Student: The target is NatC, a eukaryotic N-terminal methionine N(alpha)-acetyltransferase.

Target sequence: MSQSPITYVPYENEHQLPAIIRLIENDLSEPYSVYTYRYFIHNWPHLCFLAMDKETCVGVIICKLDPHKDRQRGYIAMLAVAKDYRKRAIGSTLVEKAVHAMKKEKADEVVLETEFTNLGALGLYQRLGFIKDKRLYRYYLNGVDAFRLKLFCRTMVKD

Starting minibinder: MRKMPRWLRKMNALFKALEEYAKRNGKDVDAFFDELFEKGLLDDFEAVLEEFGDELREILKKY

Computed backbone of the complex, before any changes:
């Protein structure tokens, strides 16, 4: 039995922002400032993608792309999928679209952090080719370590 | 519960403090942030702290 298809669109305007905020804040203990969201969408709107079930936003990914040392580093800041829509590969697809967009803009790598015990996130990213780059001691406020996950974009450029 | 990366948590706390700073100083918060985005200041936490001095530092202690 088929489900309605999910469409994936880049961020286009601030009318989309309330749905993005609602989706991300559904599981947060404390909300972000609206200007935290605007920081990402002002600078990298093209690295923000929404997963849509018709007119309903059911997933979102928010990224940035900045110089880091001698490299261009993509960073996945936020990824959220509505609870009723999990296990449909929406998270993986959002990551793939964001990584593709970052590669088009010459990213050398893409990184993120997640709790070292978050097996779901670890599995998702590792299936997409991310590796555990390092373990960050007491990275979160509650004292939990993180793994930094890294994807090398396989650029063939050499110096 | 979803957790914030350390740098994002710091940036979010800074933005909340900047919202309060703008209100205390009679500024329109949207316009205040639009100016900060245009200046590119928000990419540098230390530069923001230097720009707005001790008042921002005091507000930030709440977060």
């Amino acid at each position: 039995m088929s489900q309605s298809p999910i469409t994936y669109v880049p961020y286009e305007n601030e009318h989309q922002l309330p749905a993005i905020i609602r989706l991300i804040e559904n599981d947060l203990s404390e909300p972000y400032s609206v200007y935290t969201y605007r920081y990402f969408i002002h600078n990298w709107p093209h690295l923000c993608f929404l997963a849509m079930d018709k007119e309903t936003c059911v997933g979102v990914i928010i990224c940035k792309l900045d110089p880091h040392k001698d490299r261009q580093r993509g960073y996945i800041a936020m990824l959220a999928v509505a609870k009723d829509y999990r296990k449909r590969a929406i998270g993986s697809t959002l990551v793939e679209k964001a990584v593709h967009a970052m590669k088009k803009e010459k990213a050398d790598e893409v990184v993120l952090e997640t709790e070292f015990t978050n097996l779901g996130a670890l599995g998702l990213y590792q299936r997409l080719g991310f590796i555990k780059d390092k373990r960050l001691y007491r990275y979160y406020l509650n004292g939990v370590d993180a793994f930094r996950l890294k994807l090398f974009c396989r650029t063939m450029v050499k110096d | 519960m979803r957790k914030m990366p350390r740098w994002l948590r710091k940036m979010n706390a800074l933005f909340k403090a900047l919202e309060e700073y703008a209100k205390r100083n009679g500024k329109d918060v949207d316009a205040f942030f639009d100016e900060l985005f245009e200046k590119g200041l928000l990419d540098d936490f230390e530069a923001v702290l230097e720009e707005f001095g001790d008042e921002l530092r005091e507000i930030l202690k709440k977060y």

The structures and binding outcomes here are all predictions, with no experimental measurements behind them.

With the starting binder as the template, what does L8→F/D43→P do?

Tutor: Binder L8, in the first helix, touches target Y32 and F40, while loop residue D43 hydrogen-bonds to target Y39. The pair is predicted to diminish binding. Phenylalanine also reaches target T36 and M78, but binder W7 loses target F40, and proline cannot keep the Y39 bond. Either mutation could be responsible.

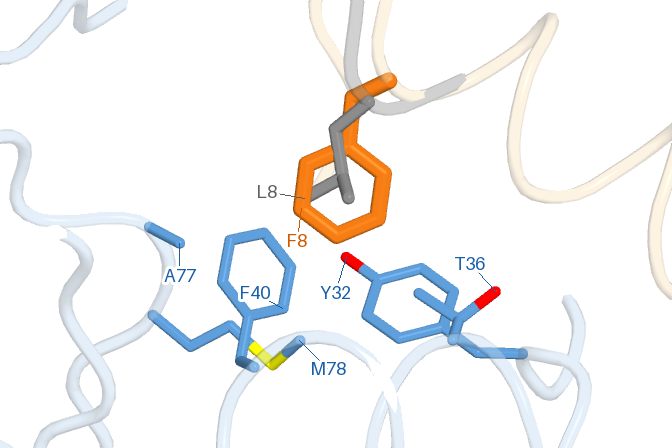
L8→F with target Y32, T36, F40 and M78; the old side chain is gray, the new one orange and the target's residues blue. In every panel, a dashed line is a polar contact in that particular model; the discussion ignores those that don't recur across predictions.

Student: What about L8→I, at the same spot against target Y32 and F40?

Tutor: Predicted binding is about unchanged. Isoleucine keeps both aromatic partners and adds target A77, so a hydrophobic side chain of leucine's size seems sufficient. The template keeps L8.

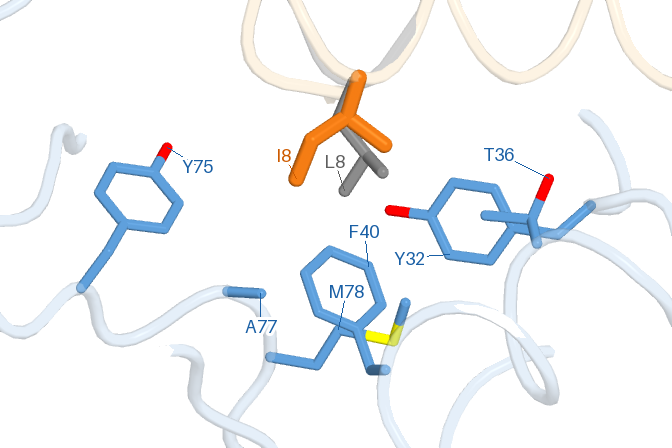
L8→I with target Y32, F40 and A77.

Student: And R9→W/D34→W?

Tutor: Binder R9, in the first helix, lies against target L141; D34, in the second, has no lasting partner. This mutant is predicted to diminish binding. W9 still meets only L141, W34 finds no stable contact, and binder W7 loses target K64. The large rings probably add hydrophobic surface with little to bury it against.

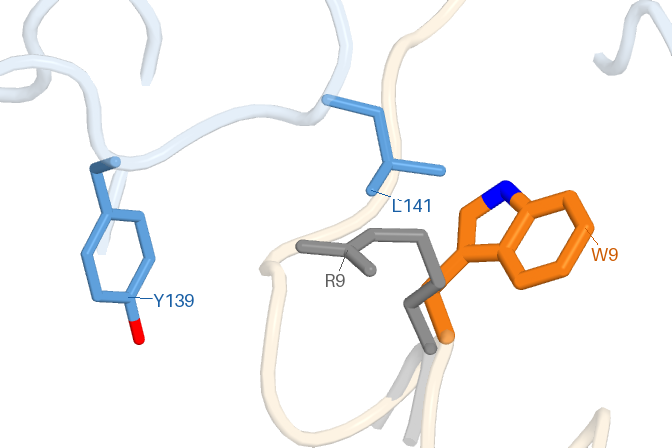
R9→W with target Y139 and L141.

Student: K3, in the binder's opening loop, forms a salt bridge with target E115 and touches Y140. What happens with K3→W?

Tutor: It leaves predicted binding much the same, and K3 stays. The salt bridge goes, while the ring spreads over target S29, Y140, L141 and N142. Broader packing may offset the lost charge pair.

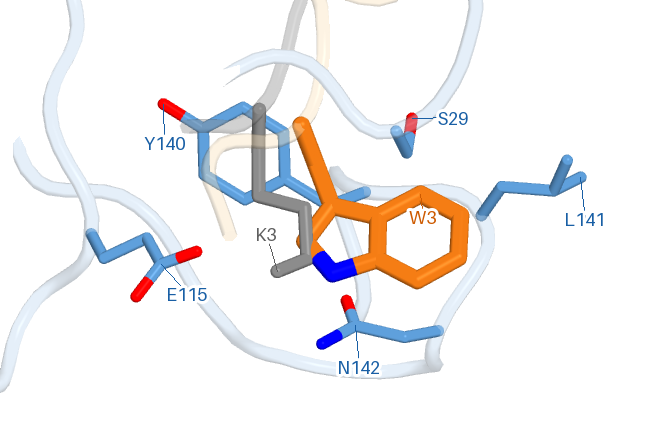
K3→W with target S29, E115, Y140, L141 and N142.

Student: How about its neighbor, with R2→V?

Tutor: Binder R2 makes a backbone hydrogen bond with target D27, touches L28 and A80, and sits near the target's positive R86. There is no real change in predicted binding. Valine only grazes L28, so either those contacts matter little or relief from charge repulsion compensates.

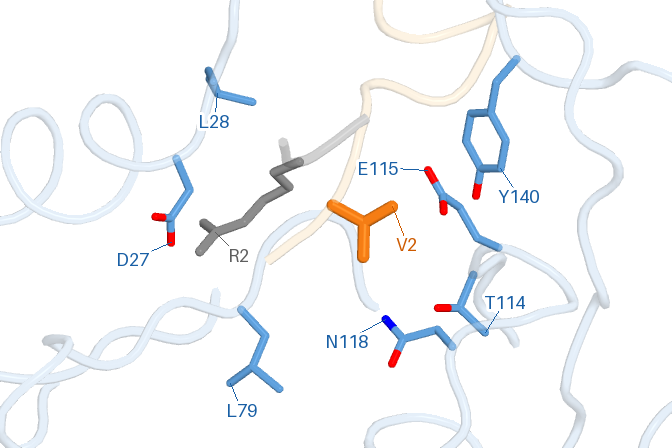
R2→V with target D27, L28 and L79.

Student: What does R6→E/L8→K do?

Tutor: Binder R6 starts the first helix, hydrogen-bonding to target Y139 and the backbone of R138; L8 rests against target Y32 and F40. Together the mutations are predicted to diminish binding. The binder shifts, and E6 has no consistent partner. K8 bonds to target Y75, Y139 and E113 but leaves F40. Those bonds may not repay the cost of burying a charge, though the two mutations' effects cannot be separated.

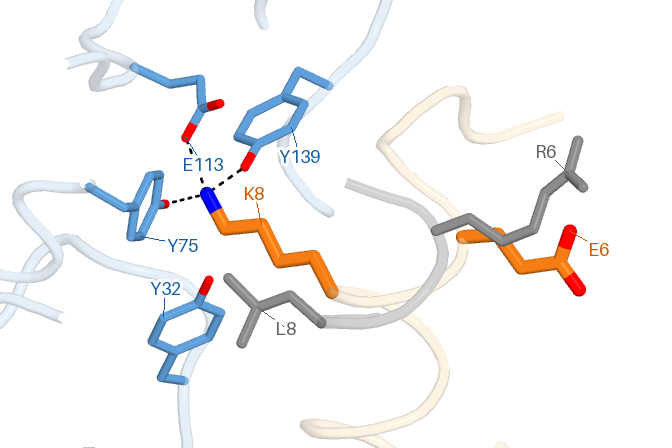
R6→E/L8→K, with the old binder laid onto the new pose, beside target Y32, Y75, E113 and Y139.

Student: And R2→I/L42→Y?

Tutor: Binder R2 lies along target D27, L28 and A80, and loop residue L42 just brushes target Y39. Predicted binding holds level. I2 touches D27 and L28, and Y42 settles against Y39, but binder D43 loses its hydrogen bond to that tyrosine. The gains and losses may cancel, and neither mutation is kept.

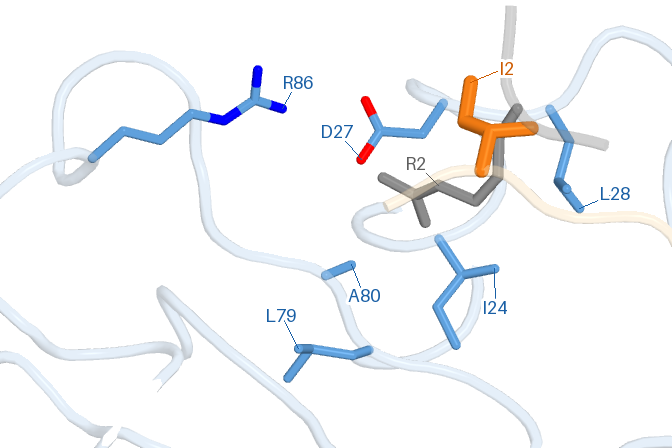
R2→I with target D27, L28, A80 and R86.

Student: Binder M11 reaches from the first helix to target Y39 and F40. What about M11→L?

Tutor: The swap is predicted to be neutral. Leucine holds Y39 and lets go of F40, which suggests that methionine's longer reach is dispensable. The template stays as it is.

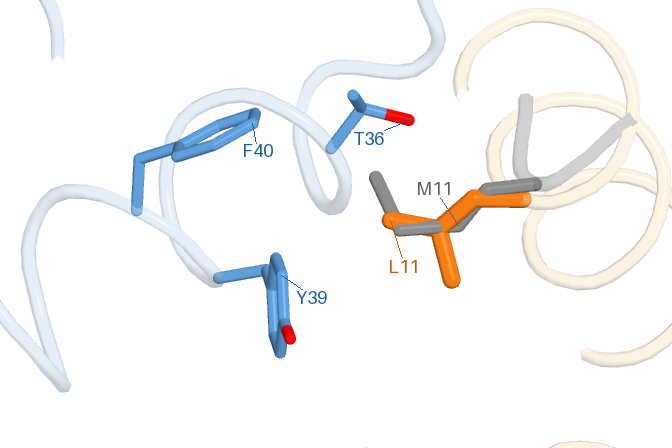
M11→L with target T36, Y39 and F40.

Student: Binder P5 leans on target Y139 just before the first helix. How does P5→Y fare?

Tutor: It is predicted to diminish binding. Tyrosine keeps that contact and adds a hydrogen bond to Y139 through its own backbone, so the local contacts don't explain the loss. Proline's rigidity may help hold the loop in shape.

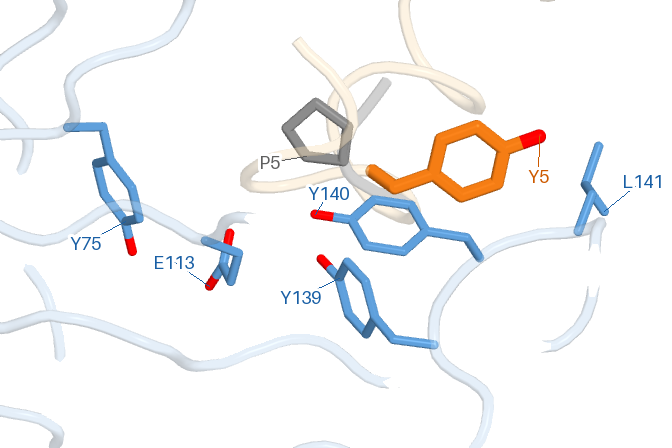
P5→Y with target Y75, E113 and Y139.

Student: In the binder's second helix, F33 meets target Y35. What does F33→Y do?

Tutor: The added hydroxyl is predicted to diminish binding. Y33 keeps Y35 and bonds to the backbone of target Y39, but binder F37 loses target R38 and Y39 while picking up N43. Accommodating the polar group apparently disturbs the neighboring packing.

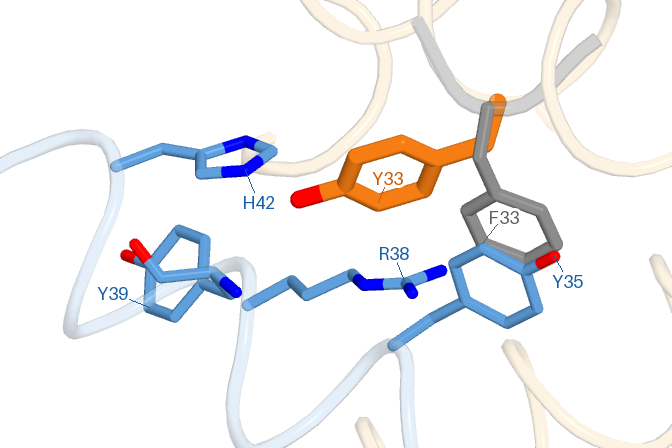
F33→Y with target Y35, R38, Y39 and H42.

Student: And F33→S, placing a small side chain against target Y35?

Tutor: Serine is also predicted to diminish binding. It still touches Y35, but binder D30 loses its hydrogen bond to that residue. The phenyl ring probably supports this patch in a way that a small polar group cannot.

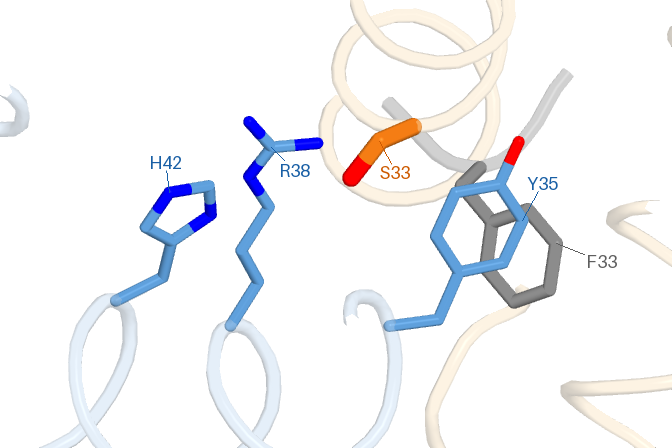
F33→S with target Y35, R38 and H42.

Student: What about R6→D/F33→L, changing the binder's partners for target R138, Y139 and Y35?

Tutor: The prediction is diminished binding. D6 touches Y139 without arginine's hydrogen bonds. L33 stays on Y35, but binder E19 and V29 no longer rest against that ring. This fits a preference for phenylalanine at 33, although the aspartate could contribute too.

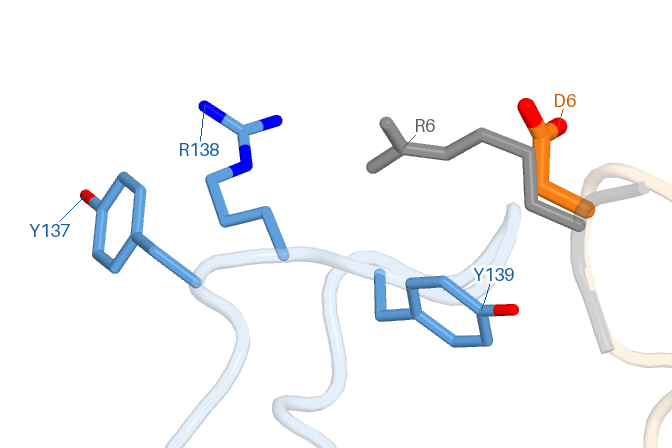
R6→D with target Y137, R138 and Y139.

Student: How does R6→K/F37→L compare with the template?

Tutor: Binder R6 bonds to target R138 and Y139, and F37, in the second helix, covers target R38, Y39 and H42. Binding is predicted to stay about the same, so neither mutation is adopted. K6 retains Y139, and L37 retains Y39 and H42. The lost contacts with the target's arginines appear expendable.

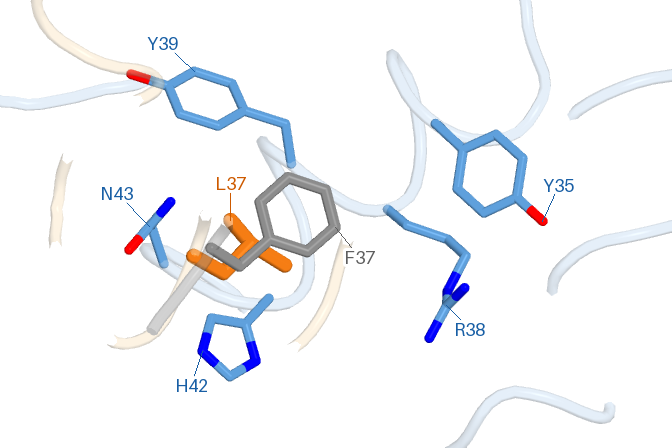
F37→L with target R38, Y39 and H42.

Student: And R6→P, at that same position beside target R138 and Y139?

Tutor: This one is predicted to boost binding, and it becomes the template. P6 rests against Y139 with neither of the old hydrogen bonds, so added contacts aren't the explanation. Proline often suits the start of a helix, and next to binder P5 it may hold the backbone in its bound shape.

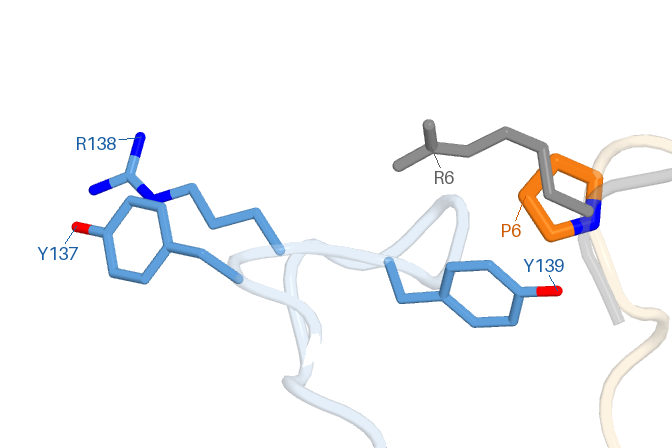
R6→P with target Y137, R138 and Y139.

Student: On the P6 template, what does R9→K/V29→F do?

Tutor: Binder R9 now forms a salt bridge with target E30 and touches L141; V29, in the second helix, meets target Y35. The pair is predicted to diminish binding sharply. Both replacements keep those partners, but binder K3 loses its salt bridge to target E115, E19 its bond to target S33, and F37 its contact with target R38. The bulkier F29 may unsettle the fit, though neither mutation is tested alone.

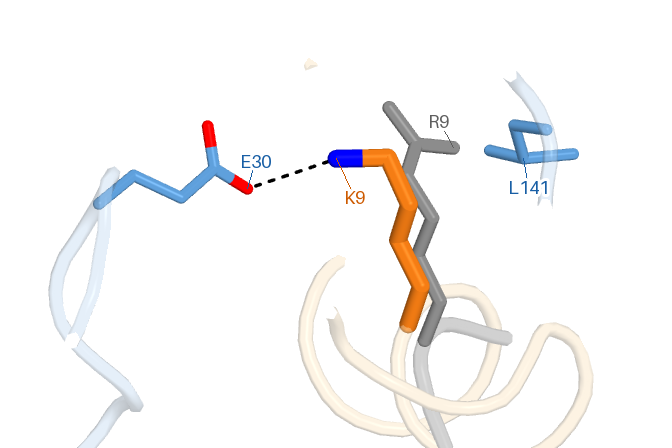
R9→K with target E30 and L141.

Student: What about M11→L on this template, where the methionine again touches target Y39 and F40?

Tutor: Once more, predicted binding hardly moves. Leucine keeps only Y39, supporting the idea that this position can do without F40. M11 stays.

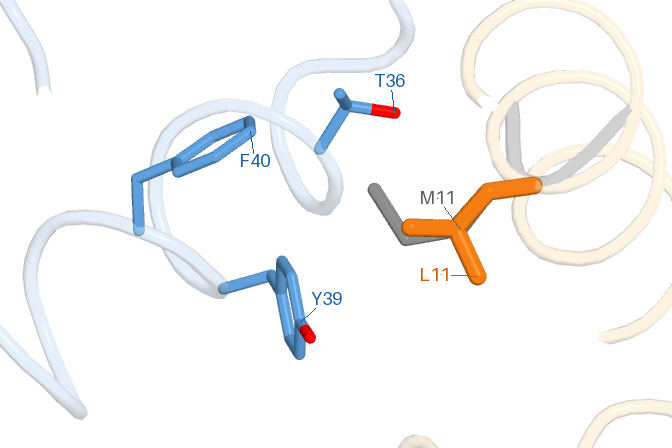
M11→L beside target T36, Y39 and F40.

Student: And M1→I/F15→L?

Tutor: Binder M1 only skims target D27, whereas F15, in the first helix, spans target Y35, T36 and Y39. These mutations are predicted to diminish binding. I1 meets target S29, while L15 no longer reaches Y39, and binder E19 loses its bond to target S33. Removing the ring is the likelier cause, but it isn't isolated.

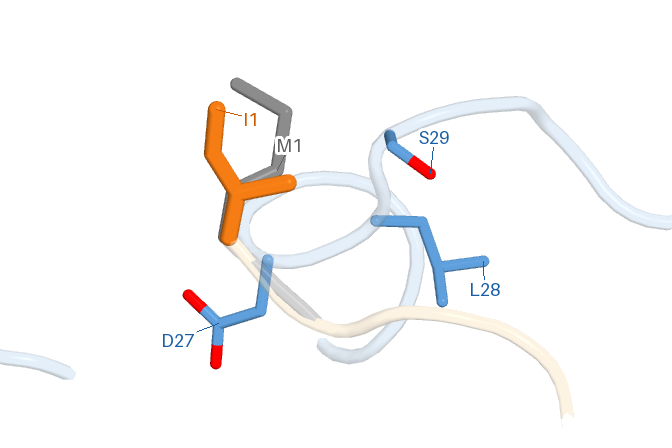
M1→I with target D27, L28 and S29.

Student: What happens with K3→W/K16→F?

Tutor: Binder K3 pairs with target E115 and touches Y140 and N142; K16, in the first helix, bonds to the backbone of target P31. The combination is predicted to boost binding, and both mutations enter the template. W3 covers target S29, Y140, L141 and N142, F16 lies against target Y32 and S33, and binder R2 gains bonds to target S29 and L79. Aromatic packing may suit these loops. Since K3→W was neutral earlier, F16 could be the main contributor, but that comparison lacked P6, and the mutations may cooperate.

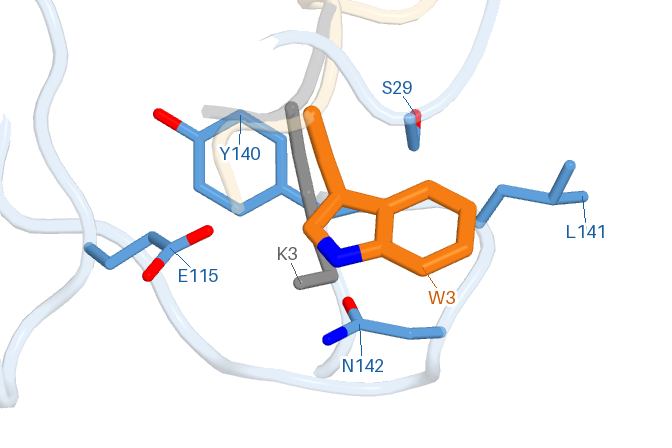
K3→W beside target S29, E115, Y140, L141 and N142.

Student: Binder R2 now hydrogen-bonds to target I24, D27, S29 and L79. What does R2→S do?

Tutor: It makes little difference to predicted binding, so R2 remains. Serine loses I24 and L79 but keeps the bonds its backbone makes to D27 and S29. As with valine and isoleucine, the arginine side chain seems unnecessary.

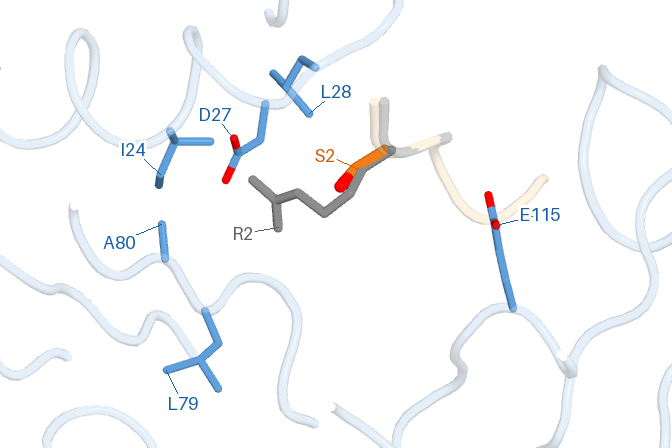
R2→S with target I24, D27, L28 and L79.

Student: Which design is best overall?

Tutor: The template carrying K3→W/R6→P/K16→F. It is predicted to boost binding greatly over the starting design, and its interface is modelled with confidence.

Final sequence: MRWMPPWLRKMNALFFALEEYAKRNGKDVDAFFDELFEKGLLDDFEAVLEEFGDELREILKKY

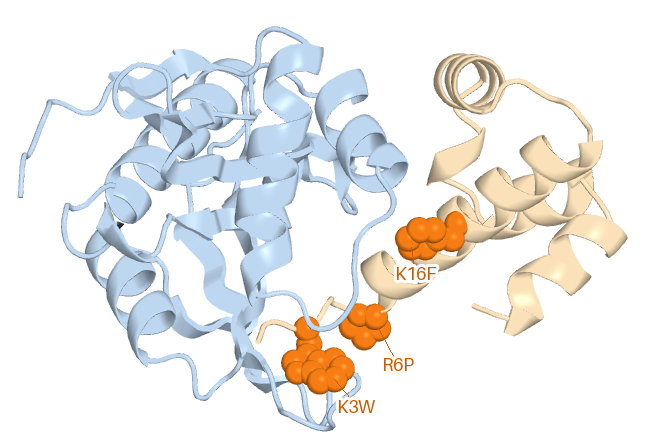
The whole final complex, with the target pale blue, the binder pale orange and the side chains that differ from the start as orange spheres.

Student: So what does this target want from a binder?

Tutor: The predictions favor a fitted hydrophobic surface over target Y32, Y35, Y39 and F40. On the binder, that means leucine or isoleucine at 8, methionine or leucine at 11, and phenylalanine at 33 and probably 15. Polar contacts surround that surface: binder N12 with target T36, E19 with target S33, and D30 with target Y35 and R38. Those binder positions were never mutated, so their importance is untested, as is that of W7 against target Y75.

Toward the target's loops, the predictions favor prolines at binder positions 5 and 6 beside target Y139, together with the aromatic pair W3 and F16. Position 2 accepts varied side chains.

They argue against tyrosine or serine at binder position 33 and tyrosine at 5. With less certainty, because the mutations came in pairs, they also disfavor charge or extra bulk at 8, acidic residues at 6, tryptophans at 9 and 34, and a large ring at 29. An extra hydrogen bond is no assurance of better predicted binding, especially if it costs neighboring packing or backbone rigidity.